The target is the TetR/AcrR family transcriptional regulator C-terminal ligand-binding domain-containing protein from Microbispora fusca.

Target sequence: MQAPELTFAVPDTGSLRGDLVELAKQIHRLLSDPANRRVITTVVSALPDRPATAEAAGRFFADRLGREQVVFDRAHARGELADAADSEMILDLLGGNLWFRTLVRAKSADDTYLERLVDTVLTGVAR

Starting minibinder sequence: MTRKERIFEWLKEIFNQLKRIGWSLDNVAIILVDFGAEHGVDAEDTLEEIKEFEKEFEELERRRRRRQ

Predicted structure:
Amino acid sequence: MQAPELTFAVPDTGSLRGDLVELAKQIHRLLSDPANRRVITTVVSALPDRPATAEAAGRFFADRLGREQVVFDRAHARGELADAADSEMILDLLGGNLWFRTLVRAKSADDTYLERLVDTVLTGVAR
Amino acid sequence: MTRKERIFEWLKEIFNQLKRIGWSLDNVAIILVDFGAEHGVDAEDTLEEIKEFEKEFEELERRRRRRQ
């Protein structure tokens, strides 16, 4: 059995819900790896005091949003999402929740939790 | 291992994880230079070490892909 790839492939499951569940699983796997968690925590904790590091992080997140925008463009074309520009808010809700749950609350997020998270977010964006 | 070598091992860990997450080399280099400077390592030394980090990372990823 080979080790899983840590890259964040852009999902294409045929539905917004399925795509967001896959994105949430990717985020959770990243945050569940102790080495990744240590490094992410080190970088995030430095952001308020280190402008160069904060700028580099901002560029990474903007690039990530750009690559994942296709998920939301497809969902809009399918009538599943009224406004494809909600992508940043939706991704922030997923990432922020999982970051807070994992790093602040020190709790895991099993598949049932991840599905509930996605369903909660989708109810909020009304489509 | 010297203090400077310990700092570079720490920076290498950061390099490897951010690269695996998908951070660009340029963004990782900025972060590593910033963190190295906090510990008294000048930017030129950090940038030179990043060349070695990149070579090692590519070899690790090549081995990982062959084992998949």

Every structure and outcome described here is computed, and none comes from a measurement.

Trial 1. What happens when the change Asn27Asp is made in the binder's second helix?

Result: The modelled interface improves. Asn27 rests against target Ala56 and forms a hydrogen bond with target Arg59. Aspartate, nearly the same shape but negatively charged, keeps the Ala56 contact and forms a salt bridge with the arginine. That pairing probably outweighs binder Ile30 losing touch with target Ala56. This variant becomes the parent sequence, the design on which further changes are made.

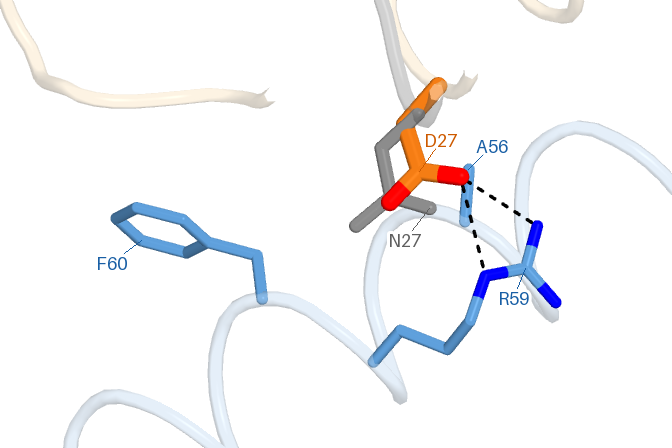
Asn27Asp, with the old side chain in gray, the new one in orange, and target Ala56, Arg59 and Phe60 in blue. Here and below, any dashes link polar atoms that lie close in one sampled model; the description keeps to bonds found in a majority of the models.

Trial 2. How does the binder fare with Asp27Leu, together with Arg64Ile in its third helix?

Result: There is a large predicted loss, and the parent sequence stays. Leu27 lies against target Ala56, Arg59 and Phe60 but cannot form a salt bridge. Binder position 64 likewise trades a salt bridge with target Glu5 for packing against target Pro4, and binder Ile21 loses contact with target Phe60. Nonpolar contacts seem a poor exchange for these charge pairs, though the two changes cannot be weighed separately.

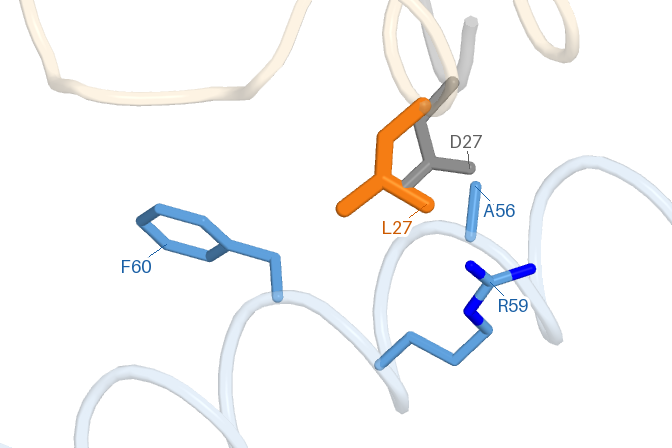
Asp27Leu beside target Ala56, Arg59 and Phe60.

Trial 3. What do Asp34Leu and Glu38Asp, both in the second helix, do together?

Result: The pair is strongly disfavored by the calculation and is dropped. In the parent sequence, both acids form salt bridges with target Arg50, and Asp34 also hydrogen-bonds to target Thr53. The variant cannot be placed reliably on the target, so its contacts are unknown. Leucine can make neither polar interaction, and aspartate has less reach than glutamate, so either change could contribute.

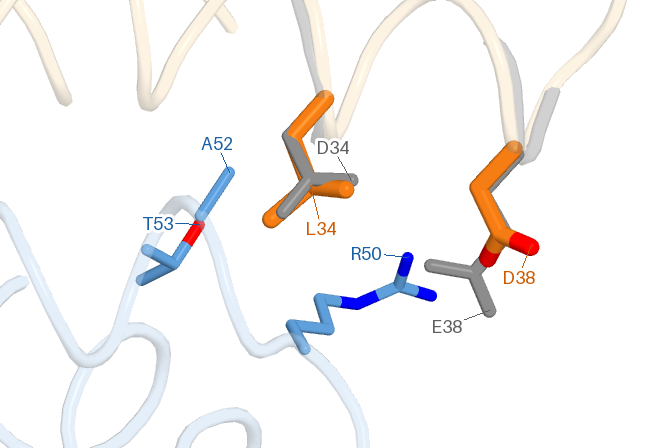
Asp34Leu and Glu38Asp, laid onto the parent sequence's pose, with target Arg50, Ala52 and Thr53.

Trial 4. What follows from Phe35Thr, which puts a small polar side chain in the second helix?

Result: The change is predicted to impair binding and is not kept. The phenylalanine ring spans target Thr42, Val43, Ala46 and Arg50, whereas threonine offers only a hydrogen bond to Arg50. Binder Asp34 also loses its salt bridge with that arginine, and binder Ile21 its contact with target Ile40. Threonine is probably too small to cover this largely nonpolar patch.

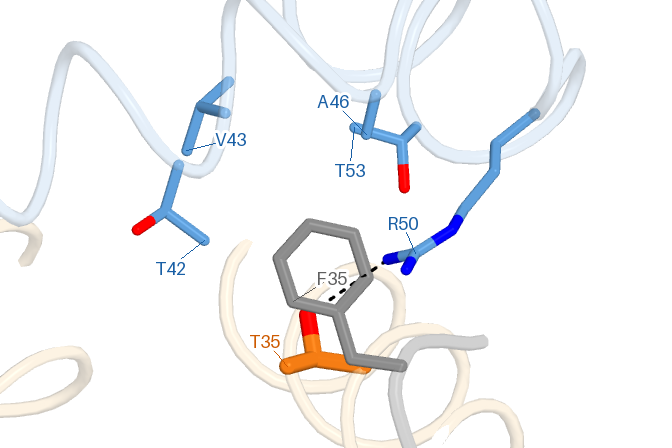
Phe35Thr with target Thr42, Val43, Ala46, Arg50 and Thr53.

Trial 5. What about a larger ring at the same position, Phe35Trp?

Result: The modelled interface deteriorates, so Phe35 stays. Tryptophan still covers target Thr42, Val43 and Ala46, and adds packing and a hydrogen bond with target Thr53. However, it leaves target Arg50, and binder Leu18 loses target Val43. With both a smaller and a larger residue disfavored, phenylalanine appears to match the available space best of the three.

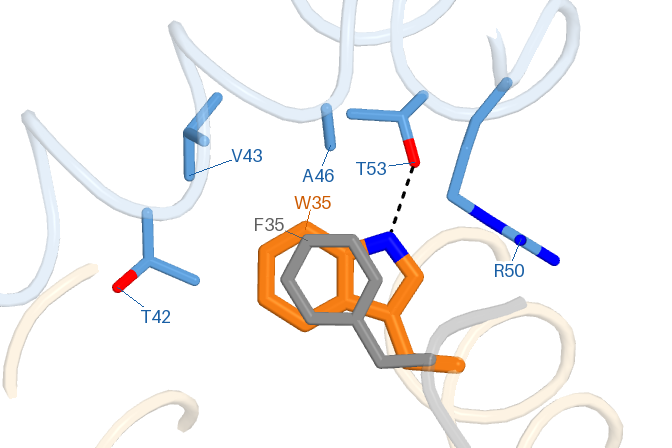
Phe35Trp with target Thr42, Val43, Ala46, Arg50 and Thr53.

Trial 6. What is the effect of Glu13Lys in the first helix, combined with Trp23Phe in the loop after it?

Result: The pair is predicted to be beneficial, and both changes enter the parent sequence. Lys13 gives up a salt bridge with target Arg38. Trp23 touches target Ala56, Ala57 and Phe60, while Phe23 keeps only Phe60.

Elsewhere, target Asn36 gains a hydrogen bond with binder Gln17 and packing from binder Ile21, and binder Asp34 gains a hydrogen bond to the backbone of target Thr53 while losing its salt bridge with target Arg50. Binder Leu18 and Ile21 lose target Val43 and Ile40, respectively. The smaller ring may let the helices settle differently, but neither change can be credited alone.

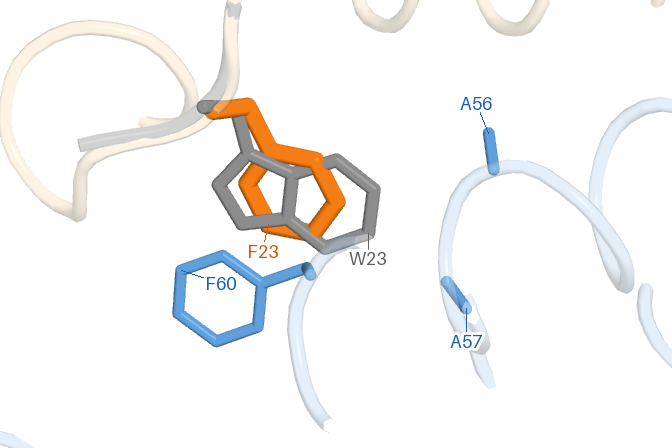
Trp23Phe near target Ala56, Ala57 and Phe60.

Trial 7. How does the calculation treat Ile21Leu in the first helix with Phe57Met in the third?

Result: It disfavors the pair, which is set aside. Leu21 keeps isoleucine's contacts with target Leu30 and Phe60 but loses Asn36. Met57 has no lasting partner, whereas Phe57 touches target Ala3. Isoleucine's branching may suit this site better, although the change at position 57 could also be responsible.

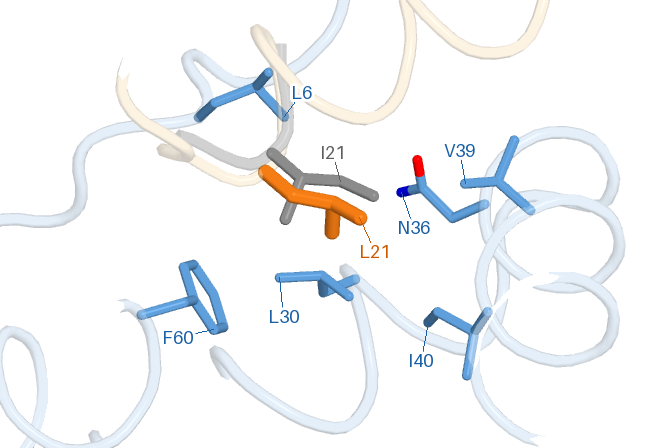
Ile21Leu among target Leu6, Leu30, Asn36, Val39, Ile40 and Phe60.

Trial 8. What comes of Ala37Glu in the second helix and Glu54Lys in the third?

Result: This is a predicted gain, and both changes are carried forward. Glu37 just grazes target Arg50, where alanine has no consistent contact, and binder position 54 has no stable partner before or after. An extra negative charge near the arginine may help, but so slight a contact does not fully explain the gain.

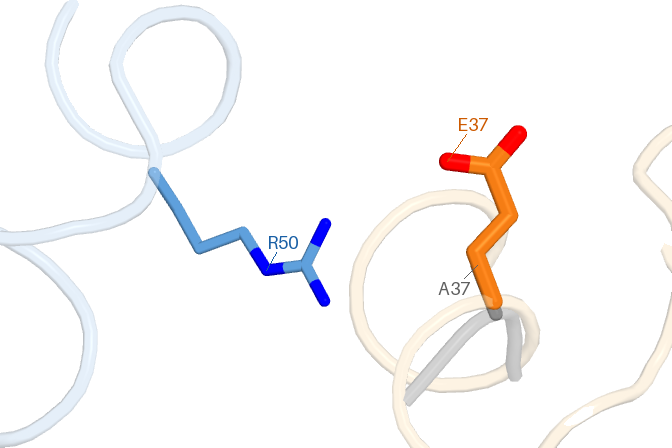
Ala37Glu beside target Arg50.

Trial 9. What happens with Lys19Met in the first helix and Glu38Gly in the second?

Result: The pair is predicted to be neutral, leaving the parent sequence as it is. Binder position 19 swaps a glancing contact with target Leu6 for one with target Ala3. Glu38 by now only brushes target Arg50, as does glycine, which may explain why the acid seems dispensable here.

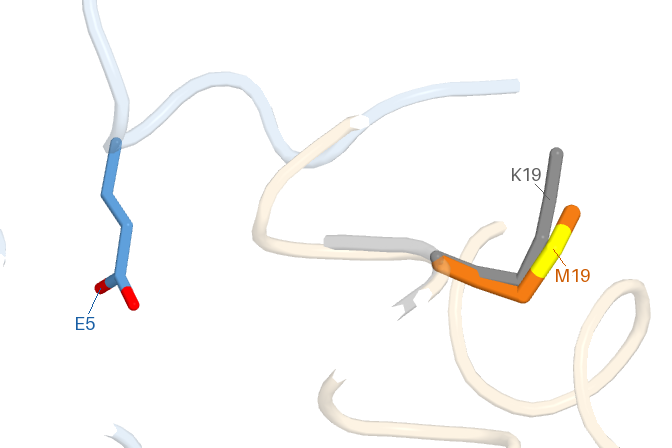
Lys19Met with target Glu5.

Trial 10. How do Ile7Val and Phe8Leu, neighbors in the first helix, affect the design?

Result: The modelled interface is about as good as before, and neither change is adopted. These positions make no persistent target contact with either the old residues or their smaller nonpolar replacements. A salt bridge appears between binder Arg64 and target Glu5 without bringing an overall benefit.

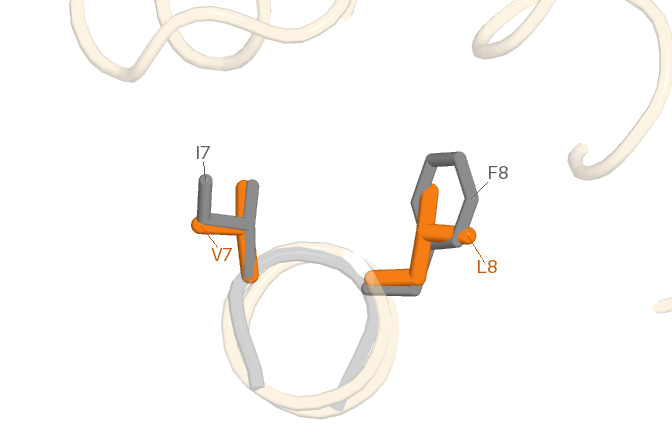
Ile7Val and Phe8Leu, with no target residue near enough to draw.

Trial 11. What does Leu60Glu, which adds a charge to the binder's third helix, do?

Result: Predicted binding is essentially unchanged, and the parent sequence keeps leucine. Neither side chain engages the target steadily, which probably explains why such different chemistry matters so little.

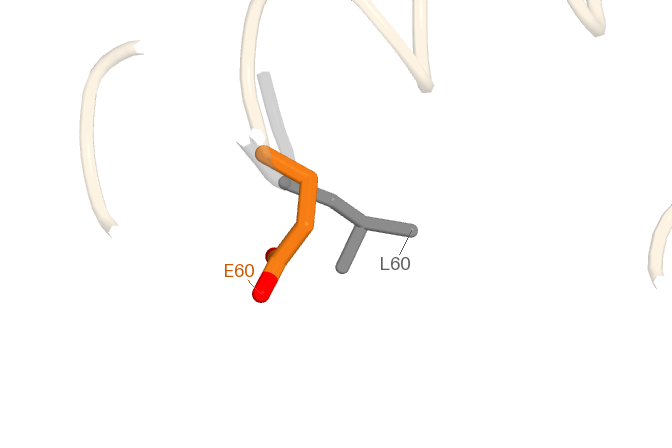
Leu60Glu, with no target residue within drawing distance.

Trial 12. What is the outcome of Asp27Val in the second helix?

Result: The change is predicted to be strongly deleterious and is discarded. Valine still touches target Ala56, but the salt bridge with target Arg59 is gone. The binder shifts on the target, its Ile30 gaining target Ala56 and its Ile21 losing target Phe60. The charge pair may therefore help hold the binder in position.

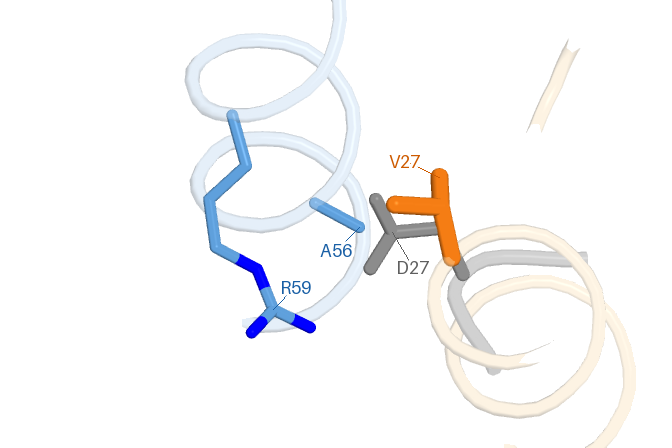
Asp27Val next to target Ala56 and Arg59.

Trial 13. What about Ala43Pro and Lys54Glu, both in the binder's third helix?

Result: The calculation shows no real preference, so the parent sequence stands. Neither position has a steady target contact in either form. Restoring Glu54 without evident cost hints that Ala37Glu matters more in trial 8, though the accompanying proline prevents a clean comparison.

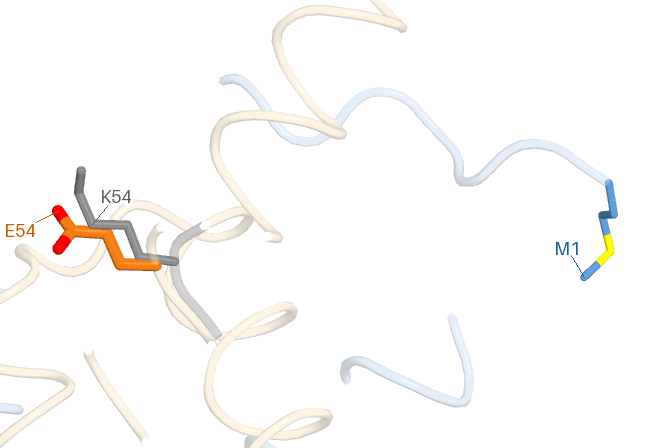
Lys54Glu with target Met1.

Trial 14. How does the design respond to Phe23Ile in the loop and Glu38Thr in the second helix?

Result: The modelled interface deteriorates sharply, and the pair is rejected. In the parent sequence, Phe23 lies against target Phe60 and Glu38 skims target Arg50, but the variant has no dependable pose to compare. Since glycine is tolerated at position 38 in trial 9, losing the aromatic ring is the likelier cause, although threonine's effect is not tested alone.

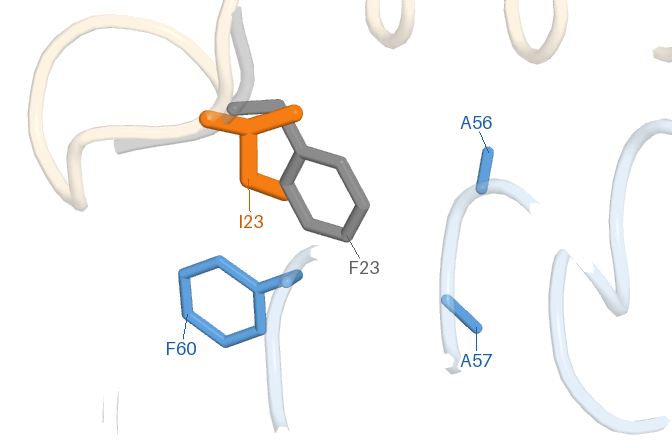
Phe23Ile near target Ala56, Ala57 and Phe60.

Trial 15. What follows when Glu37Lys in the second helix accompanies Phe57Leu in the third?

Result: Together they are predicted to impair binding, and neither is kept. Lys37 loses the glutamate's light contact with target Arg50, while binder position 57 has no stable partner in either model. A positive charge near the arginine is a plausible cost, but the contacts give only weak evidence.

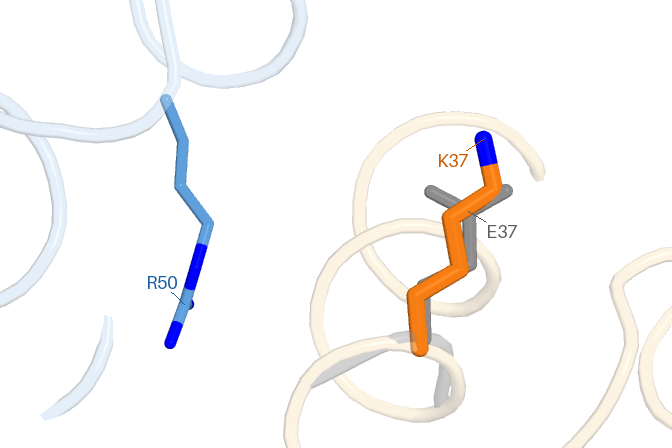
Glu37Lys beside target Arg50.

Trial 16. What does Lys54Phe, an aromatic change in the third helix, do?

Result: It is predicted to be neutral, and Lys54 remains. Neither lysine nor phenylalanine settles against the target. Acidic, basic and aromatic residues all seem acceptable here, as expected for a position outside the interface.

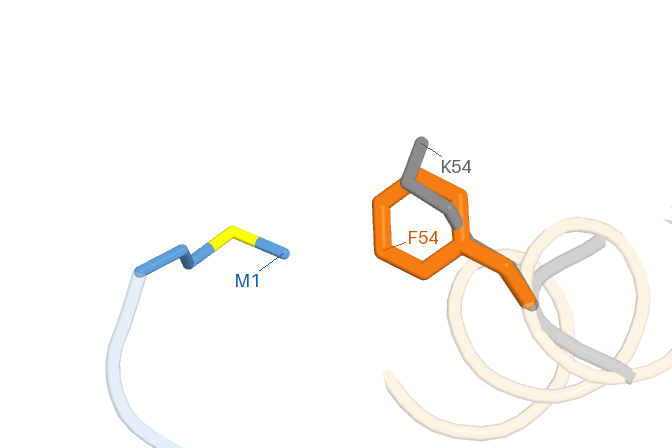
Lys54Phe with target Met1.

Trial 17. What happens when Asp27Asn restores the starting residue in the second helix?

Result: The predicted loss is large, so Asp27 stays. Asparagine keeps the contact with target Ala56 but makes a hydrogen bond to target Arg59 in place of the salt bridge. A new salt bridge between binder Arg64 and target Glu5 does not compensate. Because the two side chains are so alike in shape, this points to charge as the important property.

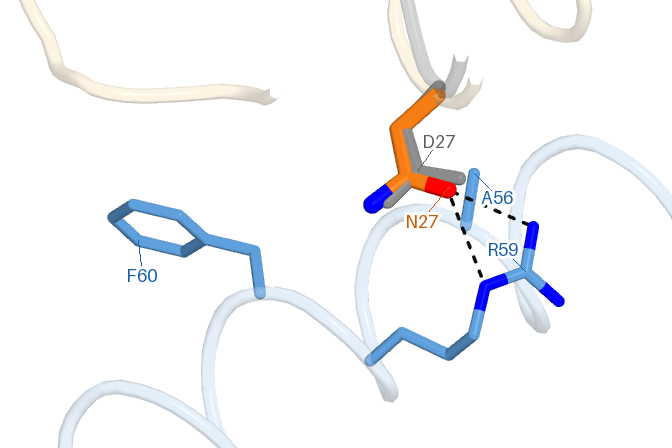
Asp27Asn with target Ala56, Arg59 and Phe60.

Trial 18. How does Asp27Asn fare when paired with Glu37Gln in the same helix?

Result: The pair is disfavored by the calculation and is not adopted. Asn27 touches target Ala56 and Arg59 and hydrogen-bonds to the latter, again without a salt bridge, while Gln37 loses the faint contact with target Arg50. Binder Ile21 and Ile30 gain target Ile40 and Ala56, respectively. That packing might explain why the loss is milder than in trial 17, but the milder loss also cautions against treating the charge on Glu37 as essential.

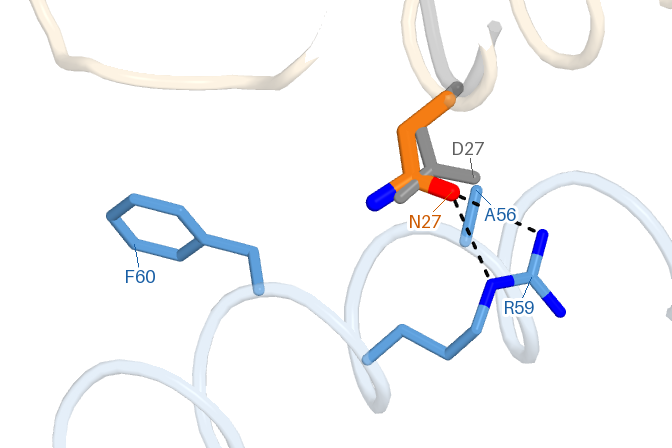
Asp27Asn in the paired variant, beside target Ala56, Arg59 and Phe60.

The best design overall is the parent sequence established in trial 8, carrying Glu13Lys, Trp23Phe, Asn27Asp, Ala37Glu and Glu54Lys. It shows a large predicted gain over the start, and its interface is modelled with confidence.

Final sequence: MTRKERIFEWLKKIFNQLKRIGFSLDDVAIILVDFGEEHGVDAEDTLEEIKEFKKEFEELERRRRRRQ

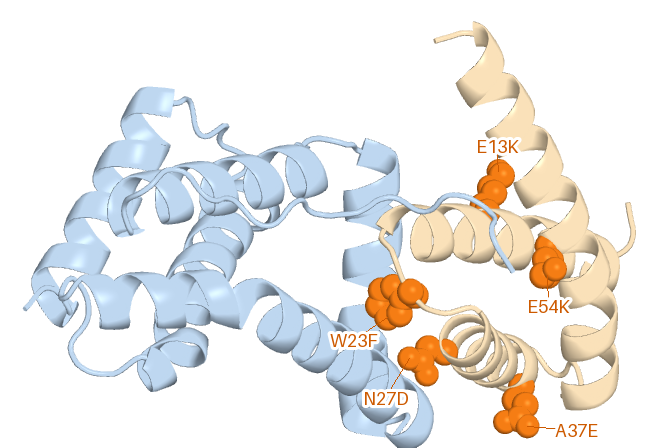
The final complex, with the target in pale blue, the binder in pale orange, and side chains that differ from the start as orange spheres.

Against this target, the predictions favor a binder that combines well-fitted nonpolar side chains with acids facing the target's Arg59 and Arg50. The clearest preference is for aspartate at binder position 27, lying against target Ala56 and pairing with Arg59. Phenylalanine is favored at position 35, covering target Thr42, Val43 and Ala46. With less certainty, since the evidence comes from paired changes, they favor binder Phe23 against target Phe60, binder Ile21 among target Leu30, Asn36 and Phe60, and binder Asp34 against target Arg50 with hydrogen bonds to target Thr53. Glutamate at binder position 37 may also help.

The remaining interface positions are never varied, so their preferences are untested. In the binder's first helix, Gln17 touches target Ala35 and Val39 and hydrogen-bonds to target Asn36, Leu18 meets target Val39, and Arg20 meets target Leu6. In its second helix, Ile30 and Ile31 together cover target Ala52, Thr53 and Ala56.

The predictions argue against an uncharged residue at binder position 27 and against threonine or tryptophan at 35. More tentatively, they disfavor leucine at 21 or 34, isoleucine at 23 and lysine at 37. The changes tried at binder positions 7, 8, 43, 54 and 60, which lack steady target contacts, appear to offer little predicted benefit of their own.